The target was a DUF192 domain-containing protein from Maricaulis.

Target sequence: MRTLILSSLLALGLAAAVSAQQAASPIVSDPTAQDAAISFGGPEPVRFVTATGDEHVIMAEIAATPEQQQRGLMWRDSIEPGTGMLFQYVPAEPASMWMRNTLVDLDILYVNEAGRIVKIIAYAQAESRRSLSSEATVSGVIELGAGQAIAMGLRPGDRVYHPFFPEEAAAELTEPDMDAAQEAPEEAQ

Starting minibinder: MRITEEFFELLEEREGNPEELSDLFNEFLDKYGDEFSNEELAEIAKVVEIAAAEIKKEERRRR

Predicted structure:
Amino acid sequence: MRTLILSSLLALGLAAAVSAQQAASPIVSDPTAQDAAISFGGPEPVRFVTATGDEHVIMAEIAATPEQQQRGLMWRDSIEPGTGMLFQYVPAEPASMWMRNTLVDLDILYVNEAGRIVKIIAYAQAESRRSLSSEATVSGVIELGAGQAIAMGLRPGDRVYHPFFPEEAAAELTEPDMDAAQEAPEEAQ
Amino acid sequence: MRITEEFFELLEEREGNPEELSDLFNEFLDKYGDEFSNEELAEIAKVVEIAAAEIKKEERRRR
Repeated sequence: MRTLILSSLLALGLAAAVSAQQAASPIVSDPTAQDAAISFGGPEPVRFVTATGDEHVIMAEIAATPEQQQRGLMWRDSIEPGTGMLFQYVPAEPASMWMRNTLVDLDILYVNEAGRIVKIIAYAQAESRRSLSSEATVSGVIELGAGQAIAMGLRPGDRVYHPFFPEEAAAELTEPDMDAAQEAPEEAQ
Repeated sequence: MRITEEFFELLEEREGNPEELSDLFNEFLDKYGDEFSNEELAEIAKVVEIAAAEIKKEERRRR
């Protein structure tokens, strides 16, 4: 019984899984079982932009459903550089991840609704059962093979571009400073 | 260069489990990440990776 409460701590949107009360009825799979047949969305490009303006693109599988999110990258023998998984949570909440059944070390990026990285846990350890909390409201979690966040120079505050994150913040920030230096004299008044 | 020596000294003092090494590295990133080049951080990350792997290898050997 208390394990079910722990499942809601995984930020699976157990409230969104109220209809998943029937999760106990399917005999097809436990999503965390090694042989479970879980298909992910994507892969889709996810673009990172650092404070220095460097850009990096990875190809991320998409974990949008509770079953996909519960499975995540469990049982993968390796995570190829330049690939990863984007976990999509609606609504945005504090998220907790763990490394149960995860055979390789990962970097974990917590991303808020605006598409900004708010926390990075580098080298999350394979098989660890510790809860790894965002400690902030997030809508996305991106998991990469360990070391990739450092290789790309990612830091909290960096931008993440993907259709899941609202574009209005990104659109407003597209090089406004250069245009502001030259543009409408009437605004300079 | 000096800062990588400082991290190695902290690592020596923390021969804990792999999770403790991860915690130490993430604390280092939080506090000093903006003060170092990507290449320097990658060198430190590699030391952490190797240390954690040795701990895991030691744990399997004790079984």

Every structure and binding effect described here was inferred by computation, and none was observed in an experiment.

The first design put tyrosine in place of the binder's Pro18, which rested against the target's Gln125 from the second helix. The result was a predicted loss, and the starting sequence remained the working design. The variant could not be placed reliably on the target. Proline's compact, rigid ring may have suited this spot better than a long aromatic side chain.

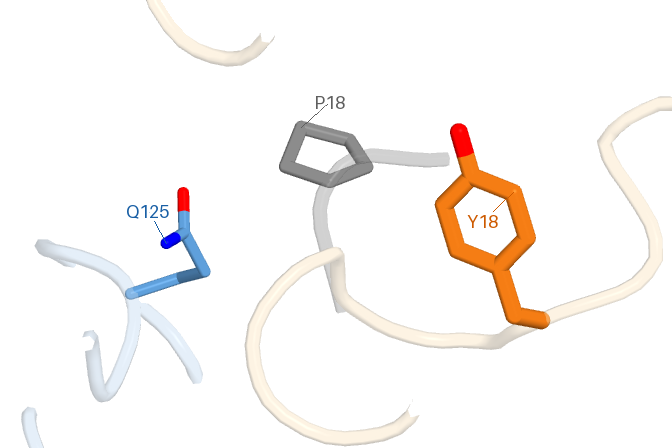
Tyrosine in place of Pro18, laid onto the earlier pose near Gln125, with the old side chain gray, the new one orange and target residues blue. Throughout, dashed lines are the polar contacts of just the one model drawn; the text counts only contacts that most of the models share.

Next came phenylalanine in place of Leu29 and glutamine in place of Leu41. Leu29, in the second helix, grazed the target's Ala122 and Ile150, while Leu41, in the third, grazed Ile150 and Arg155. Predicted affinity decreased sharply, and the pair was dropped. No dependable pose emerged. These leucines may have helped hold the helices together, but neither mutation could be blamed individually.

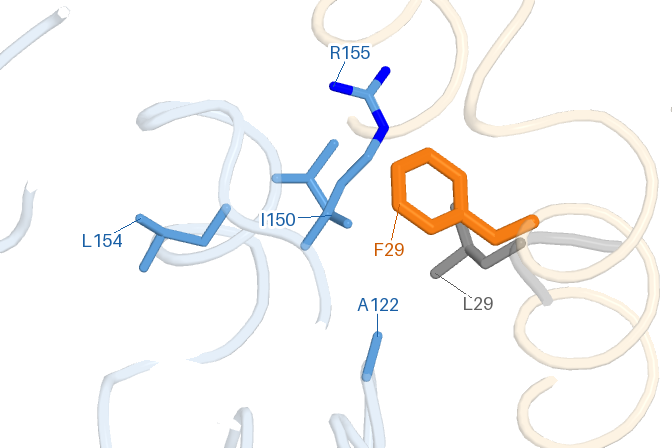
Phenylalanine in place of Leu29, with the target's Ala122, Ile150, Leu154 and Arg155.

The third design had aspartate in place of Glu19. This second-helix glutamate lay against the target's Ser128 and Arg130, forming a hydrogen bond with the serine and a salt bridge with the arginine. A predicted gain made this the new working design. Aspartate kept both bonds and the packing on Arg130, giving up only the packing on Ser128. Being one carbon shorter, it perhaps made the same bonds with less flexibility to surrender.

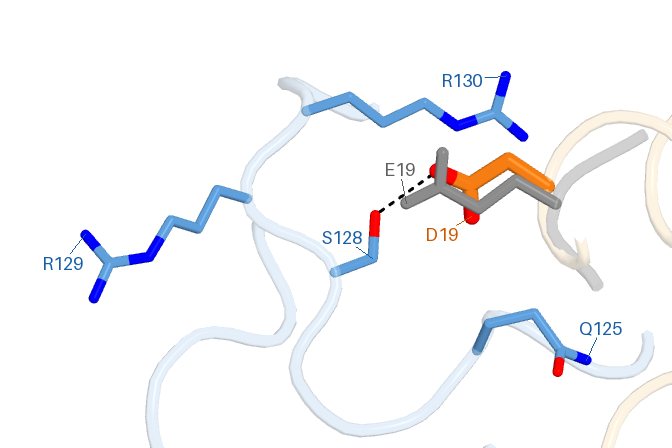
Aspartate in place of Glu19, with the target's Gln125, Ser128, Arg129 and Arg130.

Then glycine went in place of Asn38, a third-helix residue that brushed the target from Ile150 through Gly153. Predicted affinity decreased, so asparagine stayed. Glycine retained only a faint touch on Ile150. Removing the side chain probably cost some contact and may also have loosened the helix.

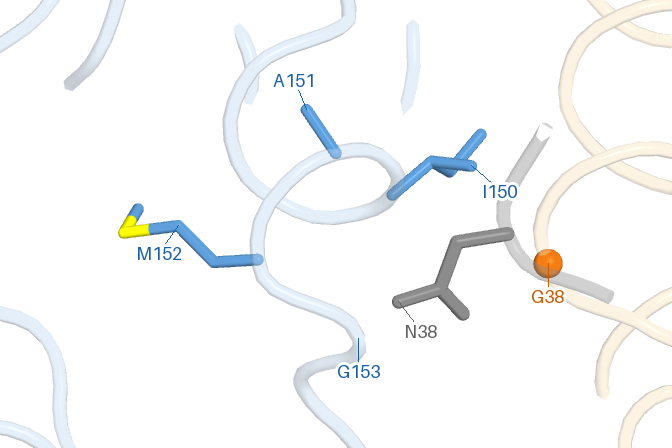
Glycine in place of Asn38, with the target's Ile150, Ala151, Met152 and Gly153.

Another design combined glutamate in place of Leu29 with methionine in place of Leu41. Both leucines lightly touched the target's Ile150, and Leu29 also reached Ala122. The predicted loss was large, and both were restored. The binder's position became uncertain. A charge in greasy surroundings can be costly, although this design alone could not separate the two mutations.

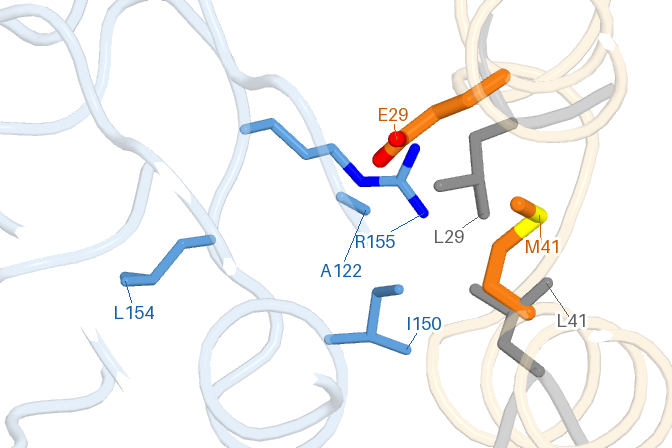
Glutamate in place of Leu29 and methionine in place of Leu41, with the target's Ala122, Ile150, Leu154 and Arg155.

The sixth design put glutamate back in place of Asp19 and glycine in place of Asp23. A helical turn apart, both aspartates formed salt bridges with the target's Arg130, and Asp19 also bonded to Ser128. Predicted affinity decreased steeply, and neither mutation was kept. There was no trustworthy pose. Since the starting binder had docked with Glu19, suspicion fell mainly on glycine, which removed a charge and tends to weaken helices.

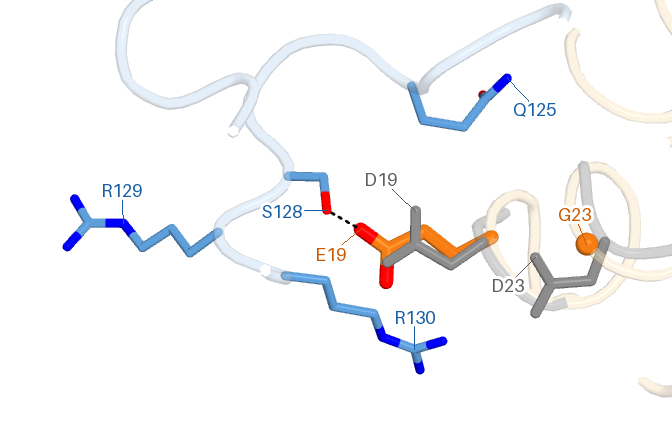
Glutamate in place of Asp19 and glycine in place of Asp23, with the target's Gln125, Ser128, Arg129 and Arg130.

Arginine was then tried in place of Asn38, which still skimmed the target's Ile150 through Gly153. Predicted affinity held about steady, and the working design stood. Arginine formed a salt bridge with the target's Asp54, hydrogen-bonded to the backbone of Ala151 and leaned on Gly153. The cost of pinning down a long, well-hydrated side chain may have cancelled these additions.

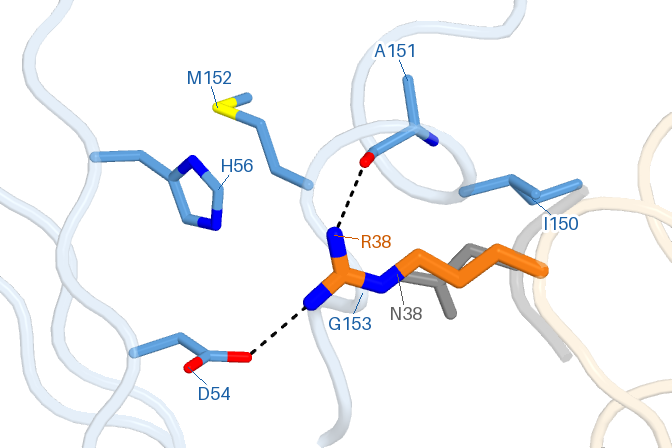
Arginine in place of Asn38, with the target's Asp54, His56 and Ile150 through Gly153.

The eighth design carried leucine in place of Phe25, whose ring extended from the second helix onto the target's Ala122, Tyr123 and Ile150. Predicted affinity increased, and Leu25 joined Asp19 in the working design. Of those partners, leucine packed against Tyr123 alone, so added contact was not the explanation. Possibly the smaller hydrophobic side chain let the helix settle more comfortably.

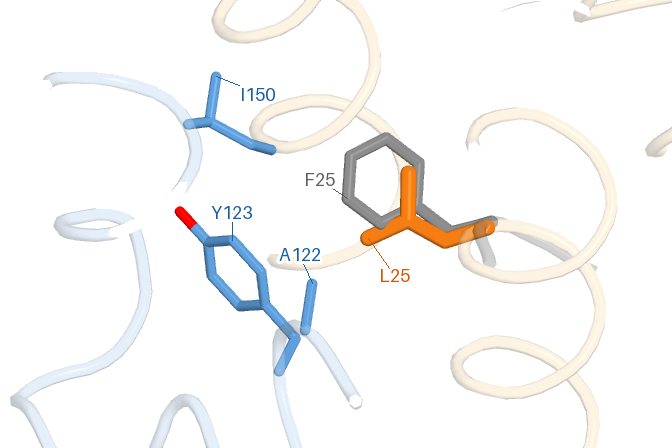
Leucine in place of Phe25, with the target's Ala122, Tyr123 and Ile150.

On the third helix, tyrosine went in place of Glu49, which lay against the target's Tyr123 and near the like charge of Asp105. There was essentially no predicted change, and glutamate was retained. Tyrosine preserved the Tyr123 contact and removed the pairing of negative charges, suggesting that any repulsion had mattered little.

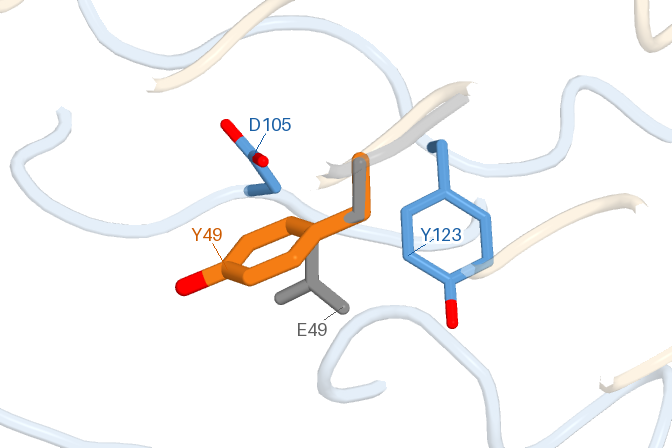
Tyrosine in place of Glu49, with the target's Asp105 and Tyr123.

The tenth design had tyrosine in place of Leu41, which made glancing contact with the target's Ile150 and Arg155. It brought a large predicted loss and was set aside. Tyr41 and the binder's Ala45 now packed on Ile150, and its Phe36 backbone and Asn38 bonded to Arg155. However, Leu29 left Ile150, Asp34 lost its salt bridge to Arg155, and Asp19 lost a backbone hydrogen bond with Arg130. The bulky ring seemed to have shifted the whole fit.

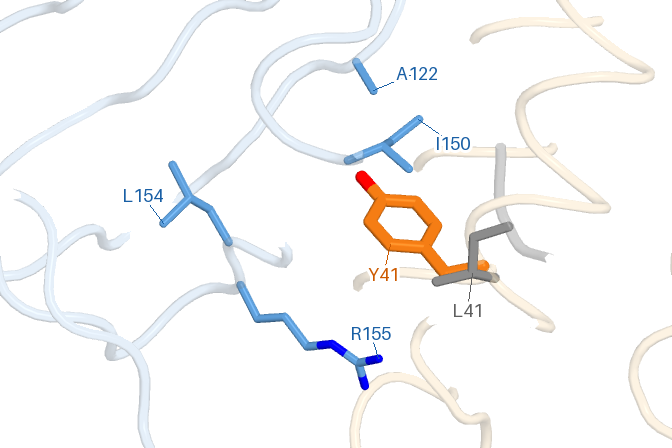
Tyrosine in place of Leu41, with the target's Ala122, Ile150, Leu154 and Arg155.

Aspartate in place of Asn38 was next paired with phenylalanine in place of Ala45. Asn38 lightly touched the target's Ile150 through Gly153 and Arg155, while Ala45, two turns along, sat against Tyr123. Predicted affinity decreased greatly, and the pair was discarded. No convincing complex was modelled. Crowding by the ring, the new charge, or both could have been responsible.

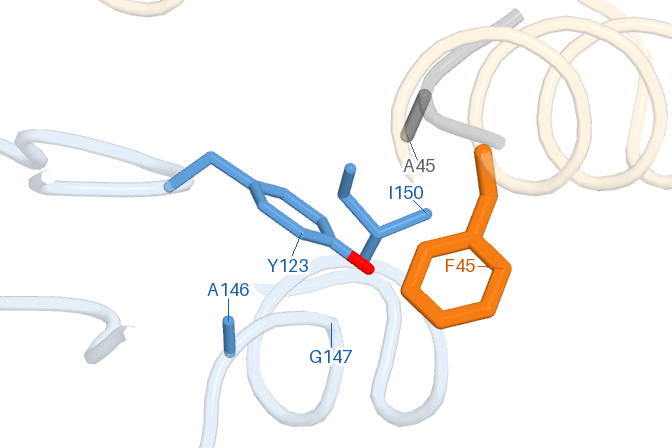
Phenylalanine in place of Ala45, with the target's Tyr123, Ala146, Gly147 and Ile150.

The twelfth design put methionine in place of Asn26. From the second helix, this asparagine nestled against the target's Ile121 and Ala122 and hydrogen-bonded to the Ala122 backbone. A heavy predicted loss followed, so Asn26 stayed. The variant found no clear docking position. Methionine lacks asparagine's amide and would probably have left that backbone group without a partner.

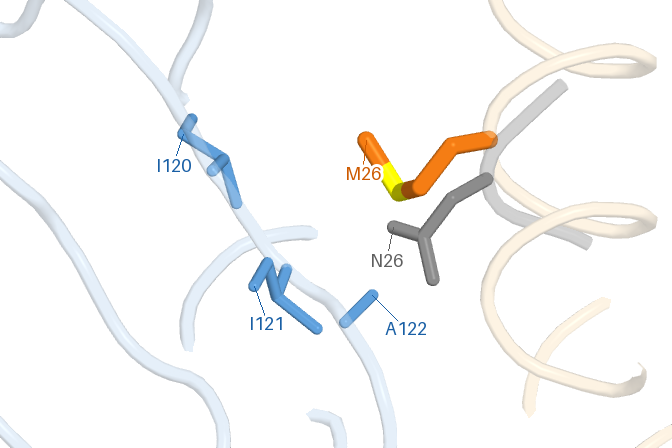
Methionine in place of Asn26, laid onto the earlier pose, with the target's Ile120, Ile121 and Ala122.

Then came lysine in place of Ile3 together with methionine in place of Phe36. Ile3, in the first helix, had no lasting target contact, and Phe36, in the loop before the third, just grazed the target's Arg155. This was a predicted gain, and both mutations entered the working design. Lys3 stayed clear of the target and Met36 still only grazed Arg155, while the Asp34 salt bridge to Arg155 and the Asp19 backbone bond with Arg130 disappeared. The contacts did not explain the gain, and neither mutation could take sole credit.

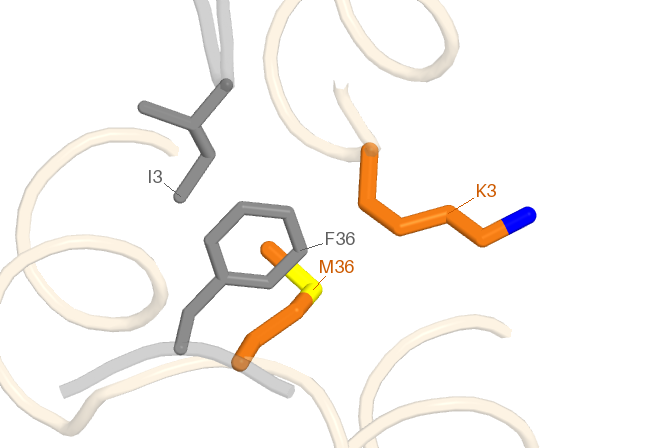
Methionine in place of Phe36 and lysine in place of Ile3, with no target residue close enough to be drawn.

Methionine in place of Leu41 returned, this time alone, where leucine brushed the target's Ile150 and Arg155. Predicted affinity was about the same, and leucine remained. Met41 packed on Ile150, and the binder's Met36 backbone bonded to Arg155. A flexible hydrophobic chain apparently fitted where tyrosine had not. This also pointed to Glu29 as the likelier problem in the earlier pair, though the background had since changed.

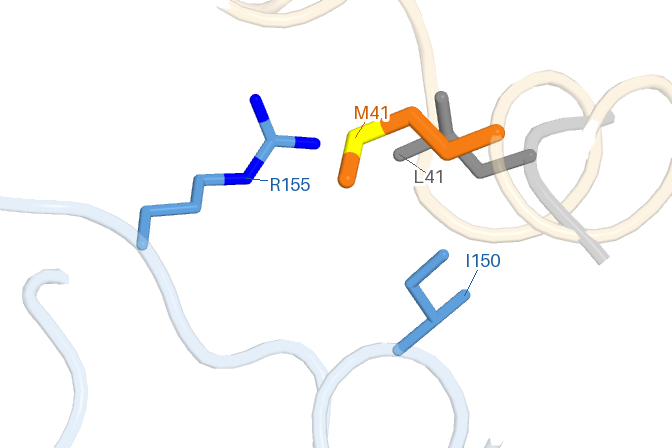
Methionine in place of Leu41, with the target's Ile150 and Arg155.

One residue along, isoleucine went in place of Ala42, which scarcely reached the target's Ile150. Neither gain nor loss was predicted, and the mutation was not adopted. Isoleucine pressed against Ile150, while Arg155 exchanged its bond to the binder's Gly33 backbone for bonds to the Leu29 backbone and Asp34. These arrangements seemed roughly equivalent.

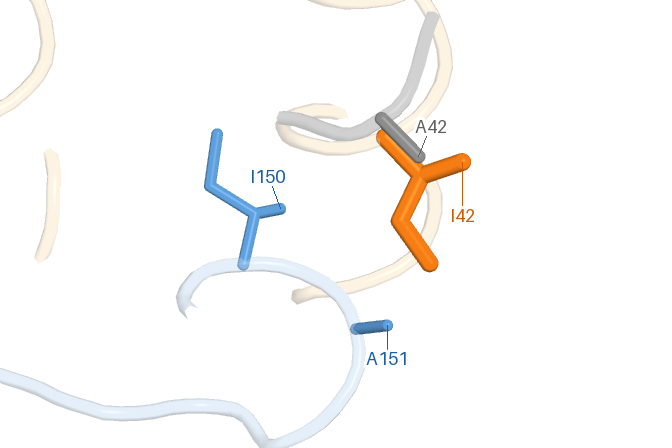
Isoleucine in place of Ala42, with the target's Ile150 and Ala151.

The sixteenth design had phenylalanine in place of Val48, a third-helix residue with no consistent target contact. Predicted affinity was little changed, so valine stayed. The ring reached the target's Tyr123, the binder's Ala45 met Ile150, and the Met36 backbone bonded to Arg155, but Asn26 stopped packing on Ala122. The new contacts may merely have offset that lost fit.

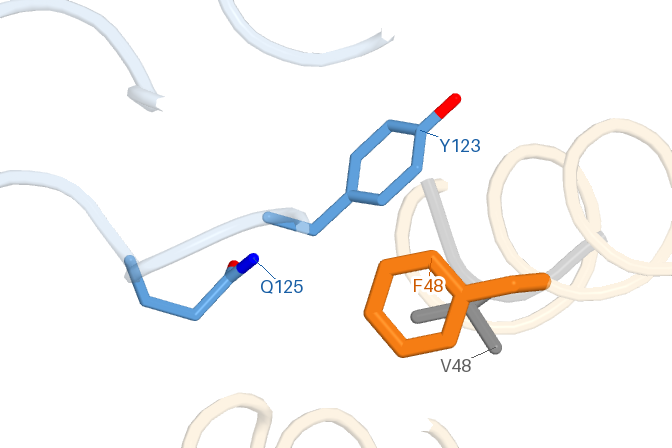
Phenylalanine in place of Val48, with the target's Tyr123 and Gln125.

The best design overall therefore carried Lys3, Asp19, Leu25 and Met36. It showed a large predicted gain over the starting binder, with a confidently modelled interface.

Final minibinder: MRKTEEFFELLEEREGNPDELSDLLNEFLDKYGDEMSNEELAEIAKVVEIAAAEIKKEERRRR

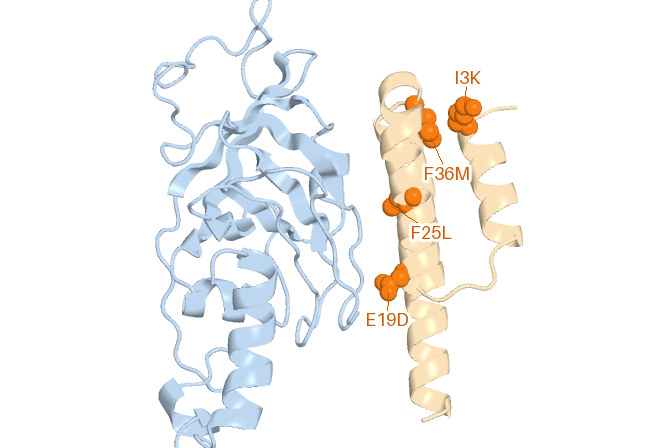
The whole final complex, with the target pale blue, the binder pale orange and the side chains that differ from the start as orange spheres.

Taken together, the predictions favored a binder with short acidic side chains at positions 19 and 23 facing the target's Arg130, an asparagine at 26 bonding to the Ala122 backbone, and a compact proline at 18 beside Gln125. They favored leucine over phenylalanine at 25, against the target's Tyr123, and leucine or methionine at 41. The best model also had the binder's Leu29 on Ile120, Ala45 and Glu49 on Tyr123, Gly33 and Asn38 bonding to Arg155, and Lys56 engaging Asp105 and Gln125. Lys3 and Met36 were favored as a pair.

The predictions argued against tyrosine at binder positions 18 or 41, methionine at 26 and glycine at 38. Less certainly, because they came with other mutations, they discouraged glycine at 23, a charge or ring at 29, and a ring at 45. Extra contacts from larger side chains at 38, 41, 42 or 48 brought no predicted gain, so this target appeared to prefer modest side chains and well-placed polar bonds over added bulk.